Changing a minibinder against a TFIIS central domain-containing protein

The target, a TFIIS central domain-containing protein from Cunninghamellaceae (possibly one domain of it): MSDTIRQKSTELLQHALGENERLAREIEQAIFDLNPQTDDAAYKNAIRSHVFNLKDPSNPSLKEKVLAGTIDPLWFAEMDANAMASLDRRQSNEILRRSSLLDSLDTEQAKPMKRDLDDPDGYHD

The starting binder, 64 residues long: SRIYTEEEIDDAFFDLEHRLIIYDLDTEEAVDELKNFIKENPNASIDELYEAVEEIVEELKRRR

Backbone model:
């Protein structure tokens, strides 16, 4: 992994966090440690995903919790896109009301798609 | 010889994405322009690839 790539990653996280350089460095280090050093693509994709979710205006509570320390850097680094979105969903009453109306949602959450099989299918192996 | 590895290409896109986010620039147009540069210039050097990234970013900064 290039030190230049890691510096850019830290800058992206710092920018997304409102210029919190120390927190950005801690998060970058955690993401670096969690990804195989032989797979630079996995590292870069993790950085892309975390930066995107920190900047997502529809999911402000993630950024707020990361800045407050409620989600520490290692915990944040371990979250994938679904986990980051799930946190916001728990705080959205509208999404929660829809989930309650569709109580079969437990079975559909084993299938990560909301529109499931109305399309002929996304089933492929 | 003249062919970029997949990692070299992804690094160039990562650099472009970094600049686009830092300067708050339109990502879709810039990504398409870099894809077109690579298609049209398969023999460009690595230095020319990163020069293309810089020129794309500077062009978008001027149009903003």
């Amino acid at each position: 992994m290039s030190d230049t790539i890691r510096q850019k990653s830290t800058e992206l996280l710092q920018h997304a966090l409102g210029e919190n350089e120390r927190l950005a460095r801690e998060i970058e280090q955690a993401i670096f440690d969690l990804n195989p050093q032989t797979d630079d693509a996995a590292y870069k994709n993790a950085i892309r995903s975390h930066v995107f979710n920190l900047k997502d205006p529809s999911n402000p509570s993630l950024k707020e919790k990361v800045l407050a320390g409620t989600i520490d850097p290692l915990w944040f680094a371990e979250m994938d896109a679904n986990a980051m979105a799930s946190l916001d969903r728990r705080q959205s009453n509208e999404i929660l009301r829809r989930s309650s109306l569709l109580d079969s949602l437990d079975t559909e959450q084993a299938k990560p798609m909301k529109r499931d099989l109305d399309d002929p299918d996304g089933y492929h192996d | 010889s003249r062919i970029y590895t997949e990692e070299e290409i992804d690094d160039a896109f990562f650099d472009l994405e970094h600049r686009l986010i830092i300067y708050d620039l339109d990502t879709e147009e810039a990504v398409d322009e870099l894809k077109n540069f690579i298609k049209e210039n398969p023999n460009a050097s690595i230095d020319e690839l990163y020069e293309a990234v810089e020129e794309i970013v500077e062009e978008l900064k001027r149009r903003r």

The site is helical. Target residues I5, L12 and I47 offer hydrophobic surface, K8, K44, R48 and K55 are basic, E11 and D40 are acidic, and S9 and H15 are polar. The binder meets it with its first helix. All structures here are computer models, and every binding outcome is a prediction drawn from them, not a measurement.

Each variant makes changes to the binder and is compared with the template, the best design so far. Changes carry forward only when a variant becomes the template.

1. Problem: What do I21->V and I22->L do to the starting design? Solution: Predicted affinity falls sharply. Binder I21 lies against target L12, H15 and K55, whereas the shorter valine misses H15. Leucine at 22 still meets H15, as isoleucine does, but the binder shifts. This end of the helix seems sensitive to side-chain shape, even when it stays hydrophobic.

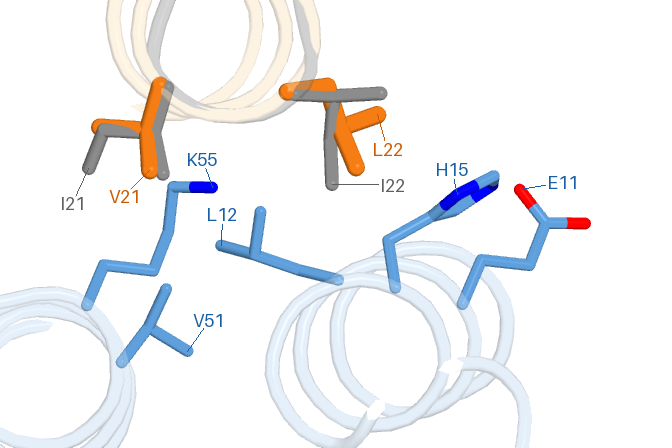
I21->V and I22->L near target L12, H15 and K55, with old side chains gray, new ones orange and target residues blue. Each close-up shows one of several predicted models, with close polar atoms joined by dashes; only those that persist from model to model count as bonds in the text.

2. Problem: How does the binder fare with F13->L and F14->N? Solution: Predicted binding is much weaker, and the variant cannot be placed reliably. Binder F13 only grazes target R48, but F14 nestles among target I5, L12, K44, I47 and R48. A small, polar asparagine probably cannot replace a ring among these hydrophobic groups and long side-chain stems.

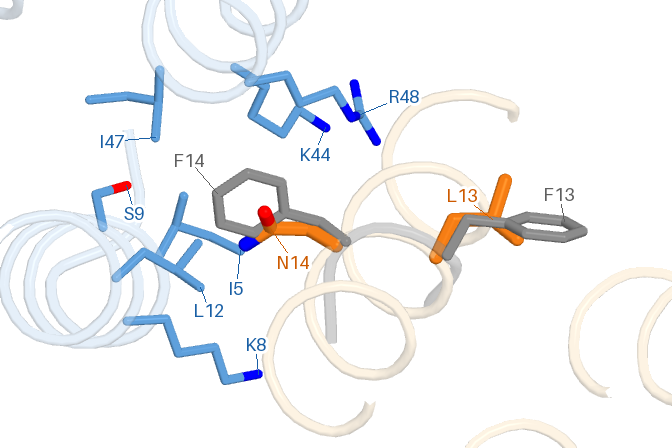
F14->N and F13->L beside target I5, L12, K44, I47 and R48.

3. Problem: What follows from D15->A with E17->D? Solution: This is a far poorer predicted binder, with an uncertain position on the target. In the template, D15 forms a salt bridge with target K8, and E17 with target R48. Alanine removes the first charge, while the shorter aspartate may hold the second out of reach.

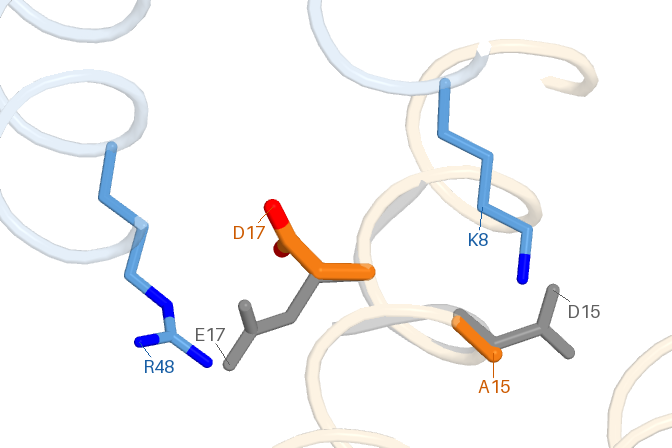
E17->D and D15->A with target K8 and R48.

4. Problem: What is the effect of D15->W and I22->Q? Solution: The variant is predicted to bind far more weakly and finds no dependable placement. Tryptophan is bulky and cannot keep the salt bridge from D15 to target K8. Glutamine puts a polar group where I22 rests against target H15. Either could be responsible.

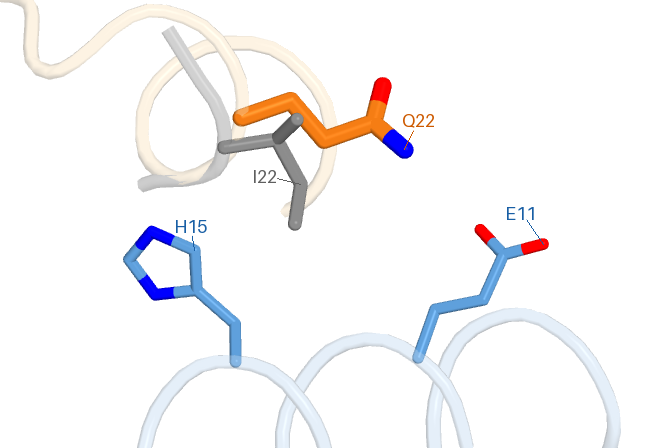
I22->Q near target E11 and H15.

5. Problem: What happens with V31->A and I46->V? Solution: Predicted affinity is about the same, and the template stays. These positions, in the binder's second and third helices, make no lasting contact with the target before or after. Trimming both appears to be tolerated.

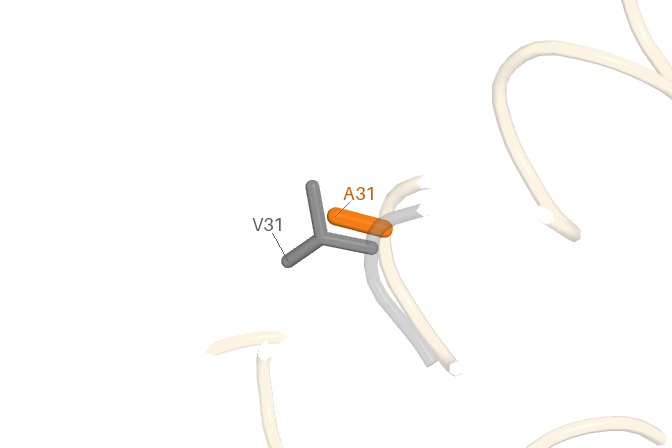
V31->A, with no target residue close enough to draw.

6. Problem: How do D10->E and F14->L affect the binder? Solution: Predicted affinity falls steeply, and no trustworthy complex emerges. Binder D10 bridges target K44 and R48, and glutamate keeps the charge but carries it farther out. Leucine remains hydrophobic but lacks the broad, flat ring that F14 sets among target I5, L12 and I47. Fit may matter as well as chemical class.

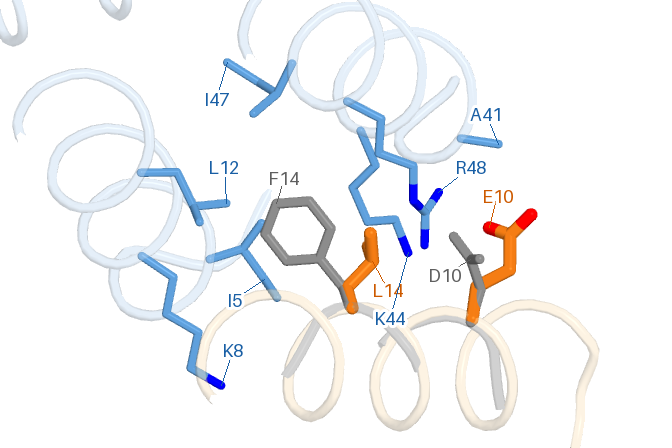
F14->L and D10->E among target I5, L12, K44, I47 and R48.

7. Problem: What comes of E7->K and F37->W? Solution: Predicted binding is stronger, and this variant becomes the template. Binder E7 sits close to target D40, acid against acid, whereas K7 forms a salt bridge with it. Binder D11 now also lies near D40, a like-charge pairing. Position 37, in the second helix, stays off the target. Turning repulsion into attraction is the likely explanation, though the two changes are not separated.

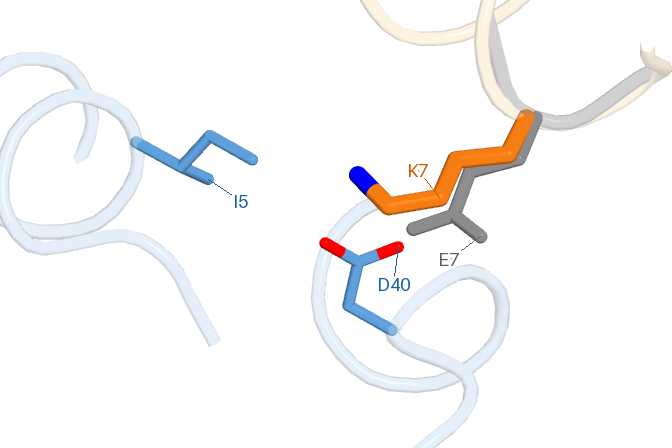
E7->K with target I5 and D40.

8. Problem: How does the template respond to H18->D and I21->Y? Solution: It becomes a much poorer predicted binder, with no clear docking position. Binder H18 lies against target K8, E11 and L12 and hydrogen-bonds to E11, which would be expected to repel an aspartate. Tyrosine may be too large for the place I21 occupies beside target L12 and K55.

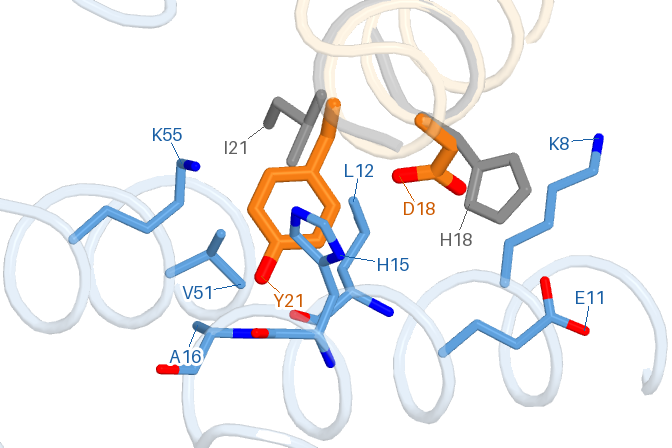
I21->Y and H18->D near target K8, E11, L12, H15 and K55.

9. Problem: What do K7->R and I21->R bring? Solution: Predicted binding is far weaker, and the modelled arrangement is unreliable. Arginine at 7 could in principle still pair with target D40. At 21 it replaces a hydrophobic contact with target L12 and brings positive charge toward target K55, making that change the likelier cause.

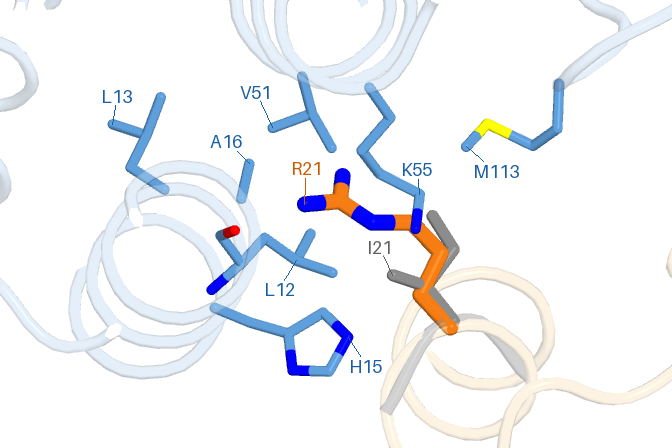
I21->R beside target L12, H15 and K55.

10. Problem: What results from D10->E with E28->L? Solution: Predicted affinity falls a long way, leaving the binder's placement in doubt. Binder E28, in the second helix, has no regular target contact. Suspicion therefore rests on lengthening D10, which may upset its salt bridges to target K44 and R48, although an effect of leucine on the fold remains possible.

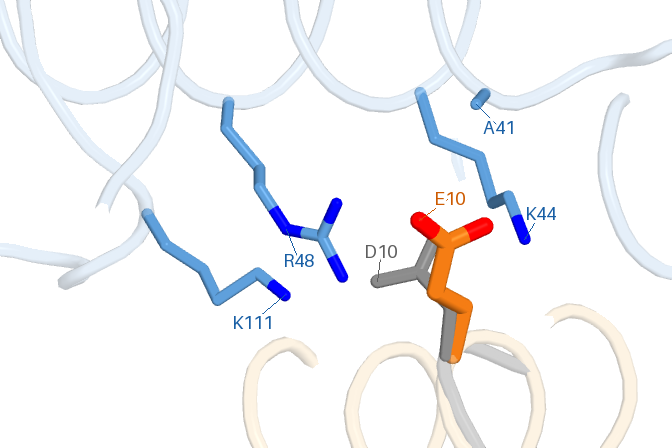
D10->E near target A41, K44, R48 and K111.

11. Problem: And if D10->E is paired with F13->L? Solution: The variant is predicted to bind much more weakly and lacks a convincing position. Binder F13 merely brushes target R48, while D10 pairs with both K44 and R48. Both changes have appeared in poor variants before, but the contacts point more toward position 10.

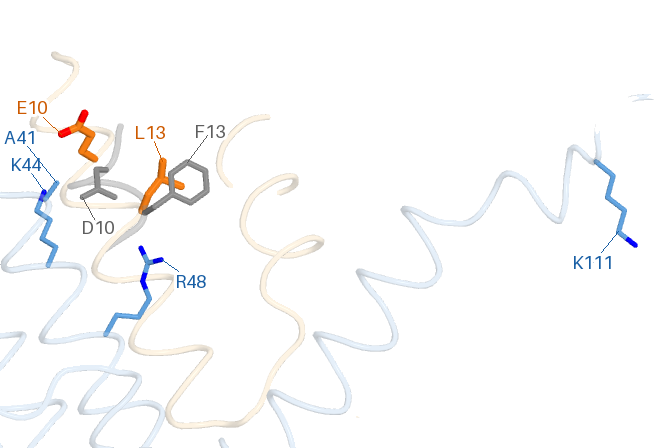
D10->E and F13->L near target K44 and R48.

12. Problem: How does D10->E combine with D15->Y? Solution: Again predicted binding is far weaker, with no reliable complex. Tyrosine cannot supply the charge that D15 offers target K8. D10->E has now fared badly with four different partners, which suggests that target K44 and R48 favor the shorter acid, though it is never tested alone.

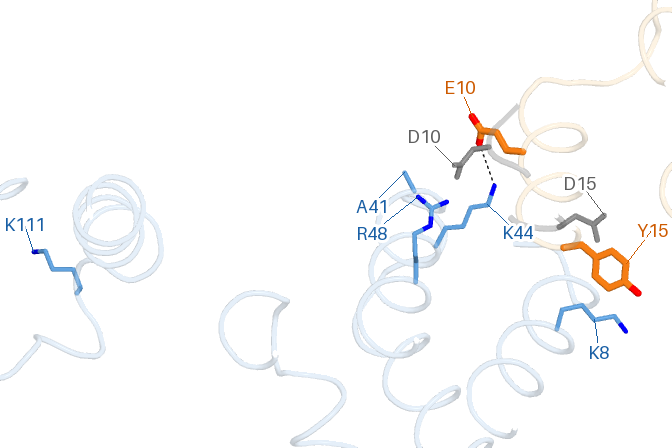
D10->E and D15->Y with target K8, K44 and R48.

13. Problem: What is the outcome of K7->Q and F14->A? Solution: This is a far poorer predicted binder whose placement is unresolved. Neutral glutamine gives up the salt bridge from K7 to target D40. Alanine removes the ring that F14 lays against target I5, I47 and the neighboring basic side chains, probably leaving a gap at the center of the interface.

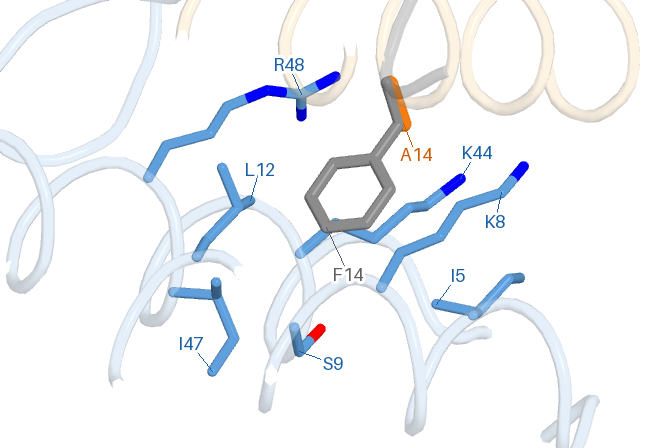
F14->A among target I5, K8, L12, K44, I47 and R48.

14. Problem: Where do D26->N and V57->A lead? Solution: Predicted affinity rises, and this variant becomes the template, retaining K7 and W37. Neither position 26, in a loop, nor 57, in the third helix, holds a target contact before or after. The binder shifts, however, so that its D15 rests against target K8 and its D24 hydrogen-bonds to target H15. The effect seems indirect, and the contacts do not show which change produces it.

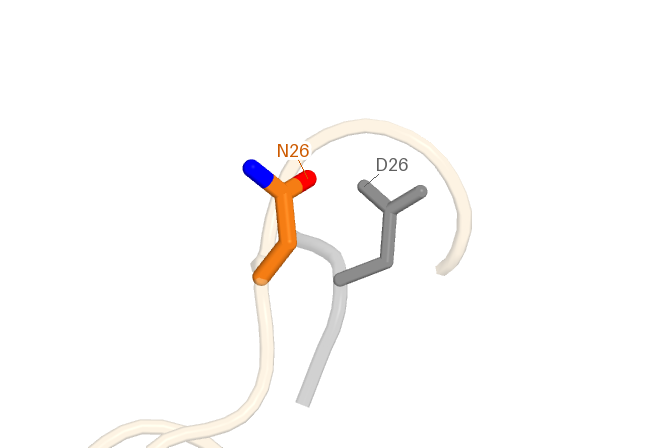
D26->N, with no target residue close enough to draw.

15. Problem: What happens with K7->S and I46->V? Solution: Predicted binding is weaker. Serine only skims target D40 and K44, in place of the salt bridge from K7 to D40. The binder moves, and its D11 leaves D40 and meets target I5. Since I46->V is off the interface and was tolerated in variant 5, the lost salt bridge is the probable cause.

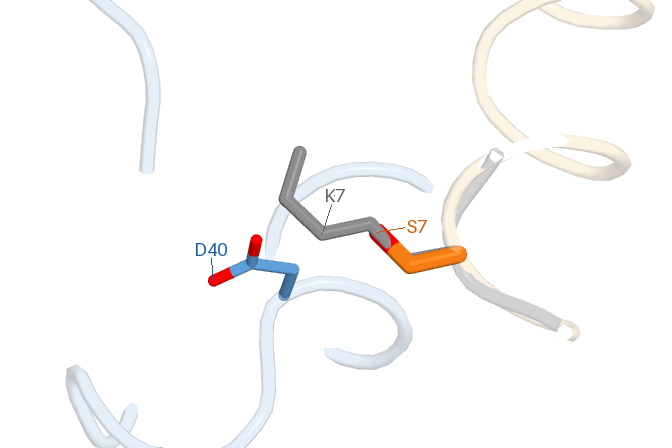
K7->S beside target D40.

16. Problem: How do F14->H and H18->N fare? Solution: Predicted affinity falls heavily, and the complex cannot be modelled with confidence. Histidine keeps a ring at 14, but a smaller, more polar one, likely ill suited to target I5, L12 and I47. Asparagine at 18 can hydrogen-bond, yet may not reach target E11 or cover K8 and L12 as H18 does.

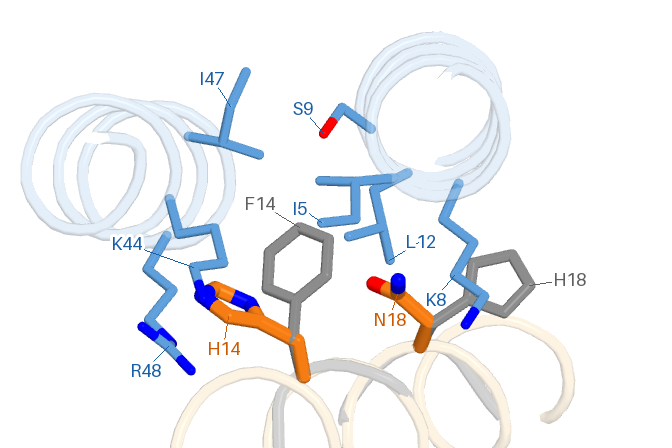
F14->H and H18->N near target I5, K8, L12, K44, I47 and R48.

17. Problem: What follows from D15->E and E17->G? Solution: The variant is predicted to bind far more weakly, with no settled position. Glutamate preserves the charge facing target K8 but alters its reach. Glycine removes both the salt bridge and the side-chain contact between E17 and target R48, and may also loosen the helix.

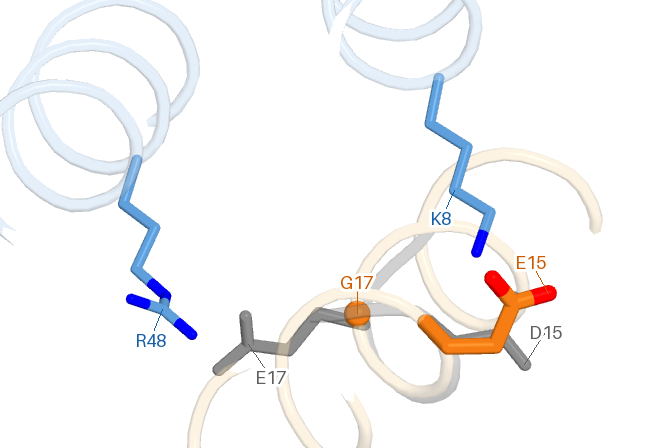
D15->E and E17->G with target K8 and R48.

18. Problem: What do I21->S and I22->P do? Solution: Predicted binding is much weaker. Binder I21 lies against target L12 and K55, with a backbone hydrogen bond to H15, whereas serine makes only glancing contact with them. Proline at 22 still meets target H15 but may distort the helix. The binder shifts, and its D24 loses the hydrogen bond to H15.

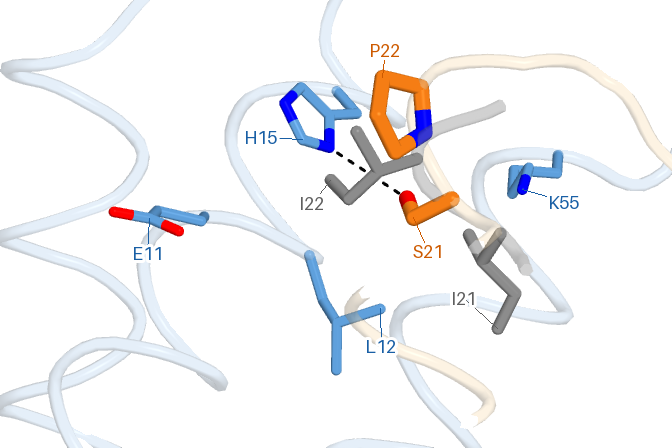
I21->S and I22->P near target E11, L12, H15 and K55.

The best design overall is variant 14, which carries E7->K, D26->N, F37->W and V57->A. It is a far better predicted binder than the start, and its interface is modelled with confidence.

Its sequence: SRIYTEKEIDDAFFDLEHRLIIYDLNTEEAVDELKNWIKENPNASIDELYEAVEEIAEELKRRR

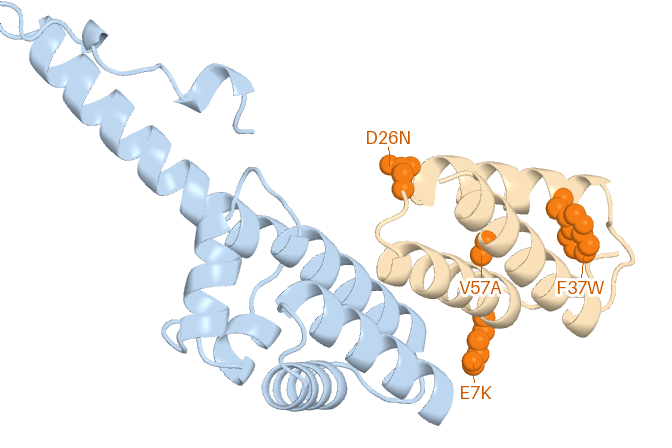
The final complex, with the target pale blue, the binder pale orange and side chains that differ from the start as orange spheres.

What does this target want from a binder? The predictions favor one helix with a hydrophobic center and well-matched charges around it, though paired changes make each position's role an inference. Binder F14 supplies a large, nonpolar ring for target I5, L12 and I47. H18 offers a hydrogen bond to target E11, and isoleucines at 21 and 22 cover target L12, H15 and K55.

Binder acids answer the basic target residues: D10 pairs with K44 and R48, D11 with K44, D15 with K8, E17 with R48, and the loop's D24 with K55, while also hydrogen-bonding to H15. Opposite target D40, lysine is favored at binder position 7.

The predictions argue against an acid or serine at 7, a smaller or more polar residue at 14, and replacing H18 or either isoleucine. They also discourage removing or resizing the acids at 10, 15 and 17, since even variants with swaps between aspartate and glutamate fare poorly.